# Designing a minibinder against a bacterial anti-sigma factor antagonist

The target, a bacterial anti-sigma factor antagonist: MADLSIQVRNAGPVAVVQPQGFINAHTVRQFESALEDLVGRGQFTILINCKDLSYISSAGLGAIMGLIETVRENGGDILLCSLQENVHAIFETLGFTQLYRVFPGEEQALGAVAG

The starting binder: SMSNEEIVRLLKRIVRILRRGIEDVYEAGDYVDELLLSGKVSEEEREILYSIALALIKIQNILKYYEREVEREIRRR

Modelled complex:
Amino acid sequence: MADLSIQVRNAGPVAVVQPQGFINAHTVRQFESALEDLVGRGQFTILINCKDLSYISSAGLGAIMGLIETVRENGGDILLCSLQENVHAIFETLGFTQLYRVFPGEEQALGAVAG
Amino acid sequence: SMSNEEIVRLLKRIVRILRRGIEDVYEAGDYVDELLLSGKVSEEEREILYSIALALIKIQNILKYYEREVEREIRRR
């Protein structure tokens, strides 16, 4: 079954969101809610760790896009890491590579925020 | 003139319709994504589909913004 589960944890000042499975029309609201909850609590430095993410739809990318302006206006950012090859191809195909900071892994992303 | 109870009832109906619309936009986006990722469309078709995907993203975010605004108004009352 193409389900989604989402782990949320902290790595110091960074809120790490780790989706597992598929972000599509049936699951995107769950992903949106996780991100919106963080922003609503004032967590403006968000890292999406995609190592267990099998697919993200344009709607899923749009959920990030809908929040990025608010996040950046508050001095934060939404970063991505550990994109699987097929997910990275989705980003490139849909033209979103210029909108998001993407890192090979969580350590690299956390290092960039700290520095 | 409308009572507060009547206004809340209509606002709840608006939220329901906005939610259904958001879900339809997500579904349309899934089909557009499927075509774009298939590798089976012409360059001209790809350009049109790409424009639709970007438009659907804008539409979903507008609908979500106003869904939240109407929900806030319901809670205020």

Every structure here was computed, and every effect on binding was predicted from those structures rather than measured.

## 1. D33P, L37R and R68K

We begin with three mutations. On the binder's first helix, D33 hydrogen-bonded to target S58 and L37 lay against target Y55; on the second, R68 formed a salt bridge with target E36.

Predicted affinity for this variant fell sharply. K68 kept the bridge, but P33 and R37 only grazed the target. Proline strains helices and cannot replace aspartate's hydrogen bonds, making it a likely culprit, though it was never tested alone.

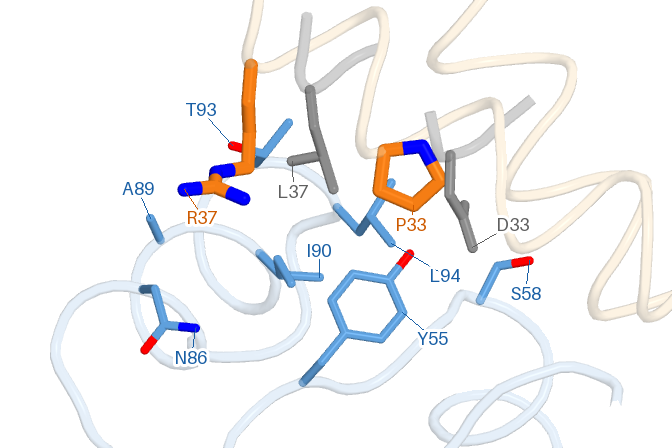
D33P and L37R near target Y55, S58 and I90, with old side chains gray, new ones orange and target residues blue. These views use one predicted model apiece and draw its polar contacts as dashes; the text goes by what most predictions agree on, which may be fewer bonds.

## 2. Y50K

Back on the starting sequence, consider Y50, on the second helix, which rested against target L94.

Set against the parent sequence, Y50K was predicted to bind better, and it was carried forward. The lysine packed against target T93, and binder R46 gained a hydrogen bond to that threonine. A flexible chain may have suited this spot better than a rigid ring.

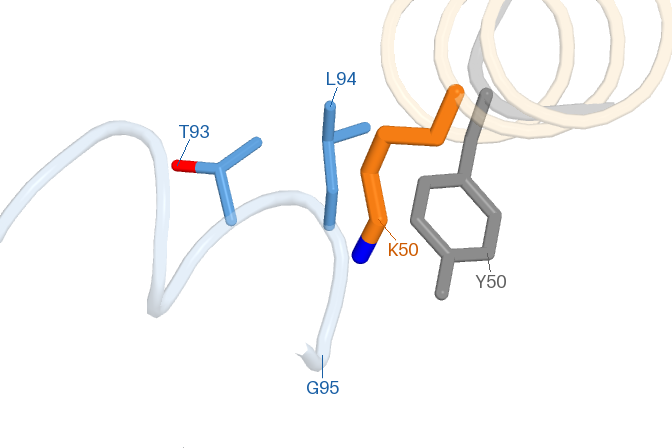
Y50K beside target T93 and L94.

## 3. L37F and I57M

By now L37 only brushed target Y55, while I57, on the second helix, contacted target S58 and G62.

With both mutations adopted, the target was predicted to be held more tightly, giving us a new parent sequence. F37 settled against target A89, I90 and T93, and M57 extended its reach to target L61, M65 and F96. Broader nonpolar contact probably outweighed the loss of binder R46's hydrogen bond, though we cannot divide the credit.

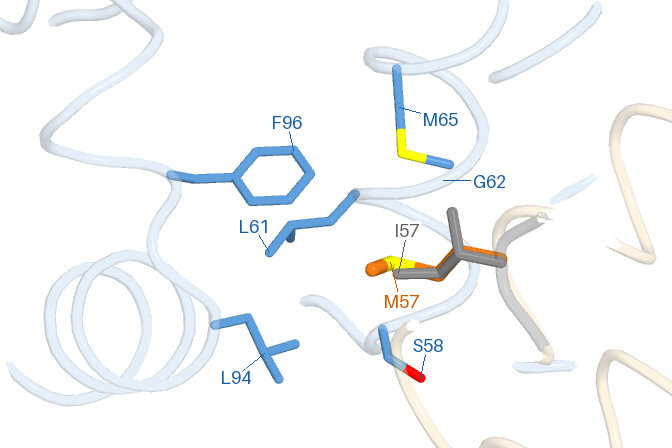
I57M among target S58, L61, G62, M65 and F96.

## 4. L36F, K50F and K64H

Here, L36 touched target T93, K50 touched target T93 and L94, and K64 formed salt bridges with target E32 and E36.

Predicted affinity dropped steeply. F36 still met T93, F50 kept only L94, and H64 hydrogen-bonded to E32 but made neither salt bridge. Putting a short, mostly neutral histidine beside two glutamates plausibly hurt, as might restoring a ring at position 50.

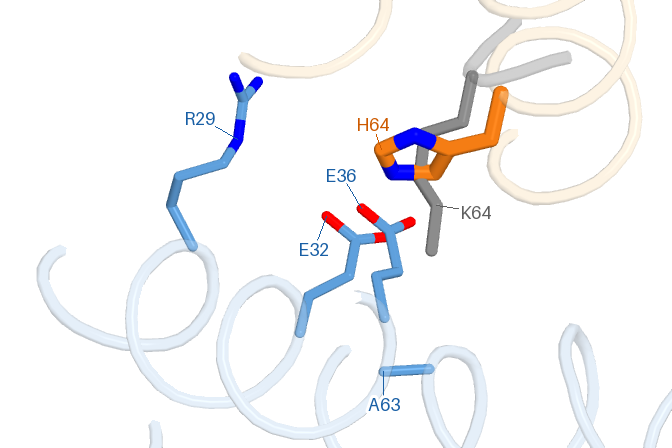
K64H near target E32 and E36.

## 5. R19Y and E67R

Two binder residues flanked target R29: R19 brought a like charge close to it, and E67 formed a salt bridge with it.

In predicted binding, this design was about level with the parent sequence, which we kept. Y19 packed against the target arginine and hydrogen-bonded to it, while R67 made no steady contact. A gain may have offset a loss, or neither position mattered much.

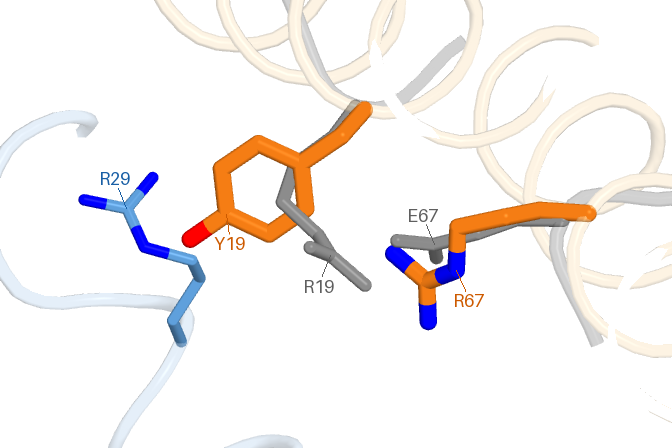
R19Y and E67R around target R29.

## 6. D30E

D30, on the first helix, lay against target N24 and A25 and hydrogen-bonded to the A25 backbone.

With D30E, the target was expected to be held about as tightly, so the aspartate stayed. Glutamate reproduced those contacts, suggesting that either acid could serve this loop. Added packing by binder A53 and R68 brought no evident benefit.

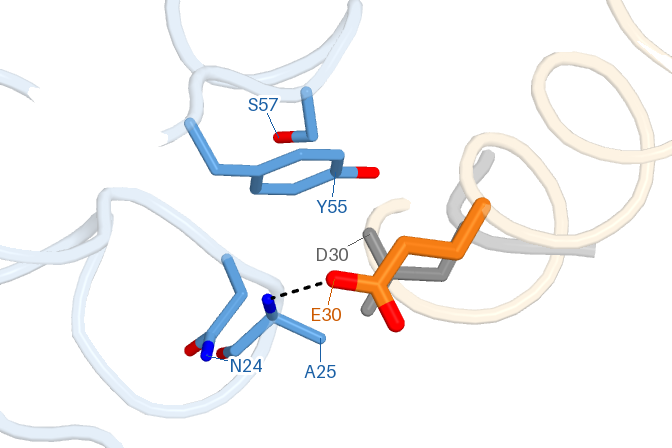
D30E beside target N24 and A25.

## 7. G29L, L54F and K64R

Binder G29 scarcely touched target S58, L54 contacted target L94, and K64 paired with target E32 and E36.

Predicted affinity rose, and all three mutations entered the parent sequence. L29 packed against target S58 and A59, while F54 spanned target M65, L94 and F96, although binder M57 lost touch with F96. R64 kept the E36 bridge and hydrogen-bonded to target S33, but gave up the E32 bridge and approached positively charged target R29. Binder Q60 gained a hydrogen bond to E32. Fuller packing seems a reasonable explanation, with no single mutation isolated.

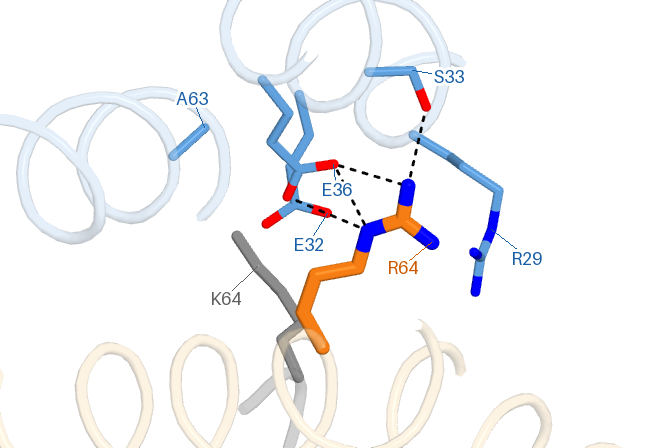
K64R among target R29, E32, S33 and E36.

## 8. R19D and Y26K

R19 sat against target R29. Farther along the first helix, Y26 contacted target A25, V28, R29 and A59 and hydrogen-bonded to target E32.

Compared with the parent sequence, this design's modelled binding was far inferior. Yet D19 bridged to R29, and K26 to E32. Notice the cost: K26 lost packing with A25 and R29, placed its charge near R29, and binder Q60 lost its bond to E32. New salt bridges apparently could not replace the network around the tyrosine.

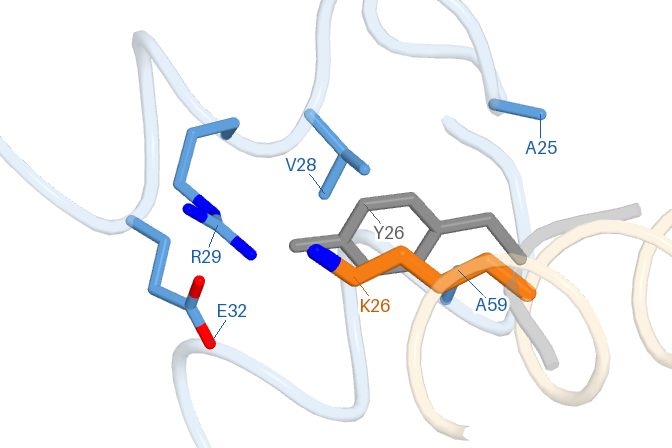
Y26K among target A25, V28, R29, E32 and A59.

## 9. Q60R

Q60, on the second helix, packed against target A59 and G62 and hydrogen-bonded to target E32 and the A59 backbone.

With Q60R, the predicted hold on the target was much weaker. Arginine made a salt bridge with E32 but abandoned the other contacts, and binder Y26 and D30 each lost a hydrogen bond. This single mutation suggests that glutamine's fit mattered more than complementary charge.

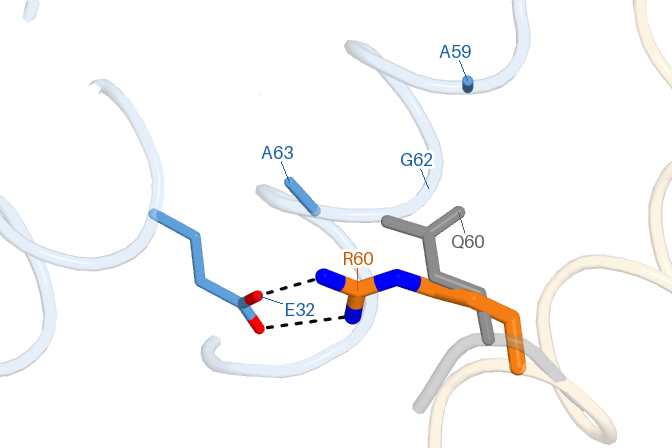
Q60R near target E32, A59 and G62.

## 10. K50Q, F54D and R64L

All three sites were on the second helix. K50 touched target T93 and L94, F54 covered target M65, L94 and F96, and R64 engaged target E32, S33 and E36.

Predicted affinity plunged. Q50 packed against T93 and bonded to its backbone, but D54 found no steady partner and L64 made only glancing contact. An acid facing a greasy patch and a hydrocarbon facing glutamates were both plausible mismatches.

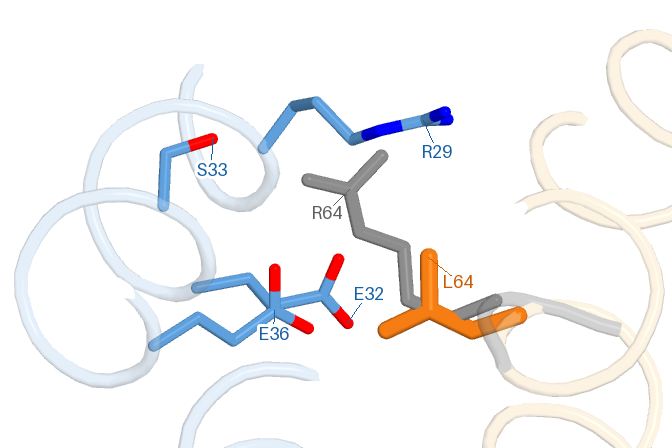
R64L near target R29, E32, S33 and E36.

## 11. R19H

We return to R19, still resting against target R29 despite their shared charge.

The variant's computed binding was indistinguishable from that of the parent sequence, so R19 remained. Histidine hydrogen-bonded to the target arginine, and binder E23 gained a salt bridge to it. Evidently, tidier chemistry at this position need not improve the prediction.

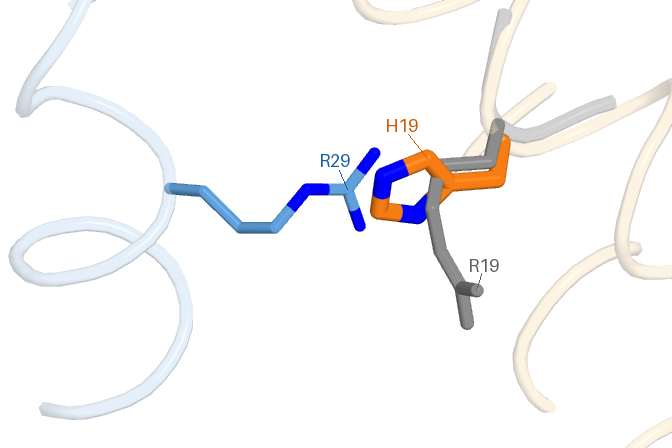
R19H beside target R29.

## 12. F37M

F37, on the first helix, covered target A89, I90 and T93.

With methionine there, the target was predicted to be held equally tightly, and we kept phenylalanine. M37 touched the same three residues, so the patch seemed to need nonpolar bulk without requiring a ring.

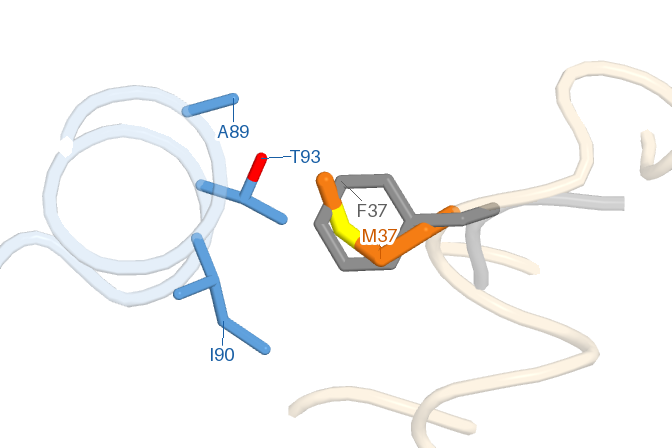
F37M against target A89, I90 and T93.

## 13. E27D, D33R and R46E

Binder E27 and R46 only skimmed target A25 and T93, respectively, whereas D33 hydrogen-bonded to both the side chain and backbone of target S58.

Predicted affinity went down greatly, and the binder could not be placed with confidence, so we cannot interpret new contacts. Replacing D33 with a long, positive residue is the natural suspect, since it had the most contacts to lose, but that remains conjecture.

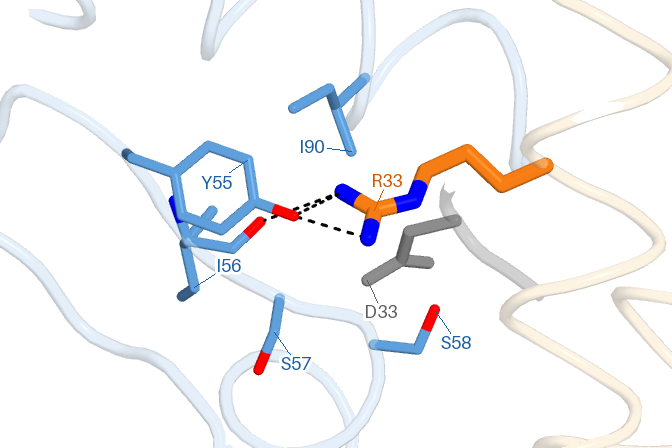
D33R near target S57 and S58.

## 14. I22G

I22, on the first helix, made only passing contact with target R29.

Against the parent sequence, I22G showed essentially the same modelled binding and was not adopted. Glycine also stayed marginal, while binder Y26 and R64 picked up contacts nearby. The isoleucine probably contributed little to the interface.

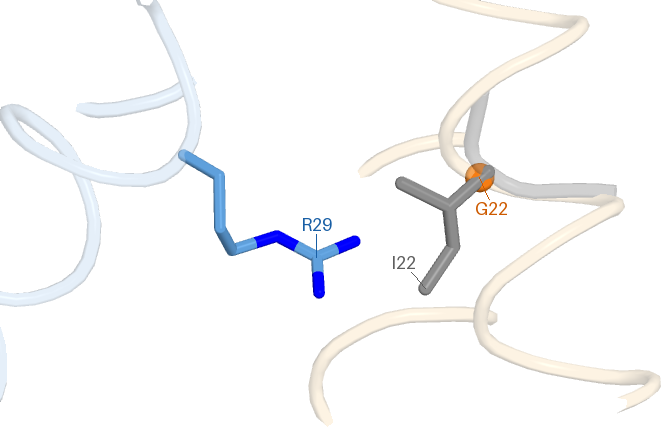
I22G near target R29.

## 15. D30E

D30E came up again in the newer parent sequence, where D30 touched target A25 and hydrogen-bonded to its backbone.

The expected hold on the target was about unchanged, and D30 stayed. Glutamate preserved the bond and added contact with target N24, while binder R64 gained a bridge to target E32 and M57 lost touch with target S58. Again, the two acids appeared interchangeable.

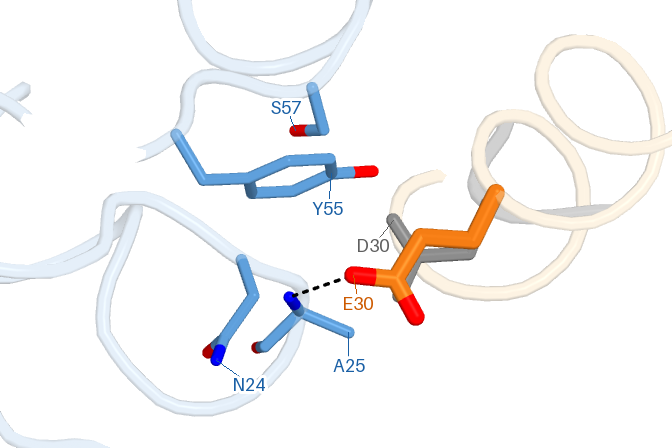
D30E near target N24 and A25.

## 16. L29V and R46E

Binder L29 lay against target S58 and A59, while R46 hardly reached target T93.

Predicted affinity declined. V29 kept both partners and E46 remained peripheral, but binder F37, K50 and Q60 lost contacts with target A89, L94 and E32, respectively. The shorter, branched valine may have shifted the fit, although the charge reversal could also have contributed.

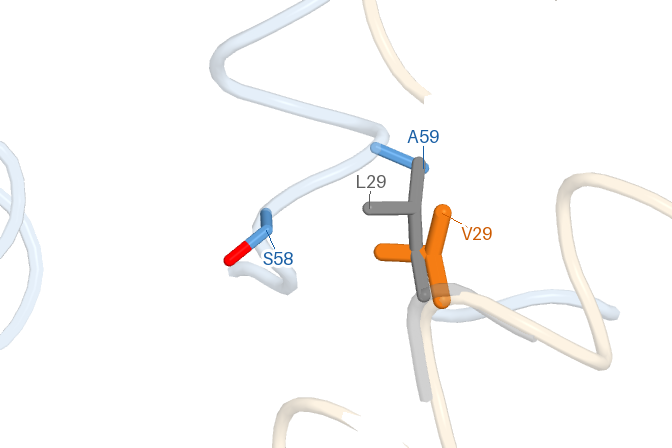
L29V against target S58 and A59.

## 17. F37Y

Consider F37 once more, seated against target A89, I90 and T93.

The F37Y variant was predicted to bind about as well as the parent sequence, which was retained. Tyrosine kept I90 and T93 but lost A89, and its hydroxyl added no hydrogen bond to the target. Covering I90 and T93 may have been enough.

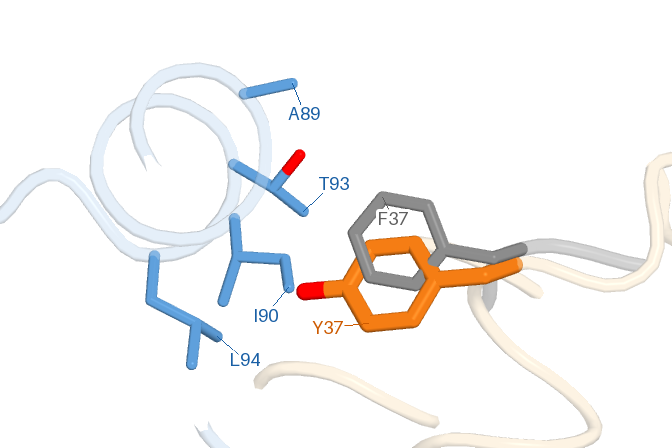
F37Y near target A89, I90 and T93.

## What the predictions favored

The best sequence was design 7, carrying G29L, L37F, Y50K, L54F, I57M and K64R. It was predicted to bind far better than the start, with a confidently modelled interface.

The final binder: SMSNEEIVRLLKRIVRILRRGIEDVYEALDYVDELLFSGKVSEEEREILKSIAFALMKIQNILRYYEREVEREIRRR

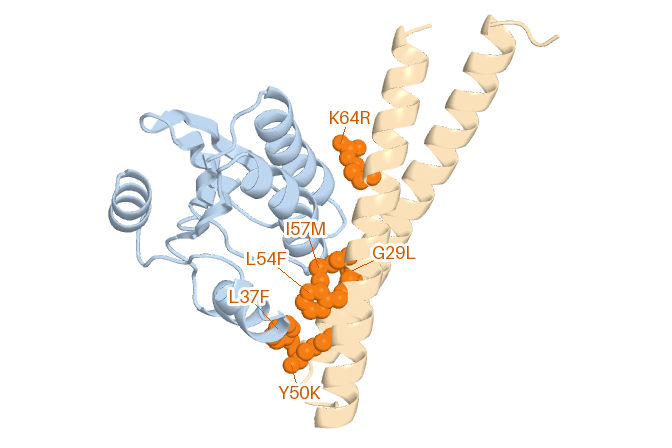
The final complex, with the target pale blue, the binder pale orange and side chains that differ from the start as orange spheres.

The predictions favored nonpolar coverage: binder L29 against target S58 and A59, F54 and M57 over the patch around target M65, and phenylalanine, methionine or tyrosine at binder position 37 against target I90 and T93. Beside T93, binder position 50 did better with lysine than tyrosine.

They also favored keeping a fitted polar network: binder Y26 and Q60 at target E32 and A59, either acid at binder position 30 for the target A25 backbone, binder D33 at target S58, and a long, positive side chain at binder position 64 facing target E36. Binder positions 19 and 22 looked permissive.

Several of these preferences rested on combined mutations. With that caution, the predictions argued against replacing D33, putting charge on the nonpolar patches, removing it from position 64, or trading a well-packed, hydrogen-bonded residue for a salt bridge.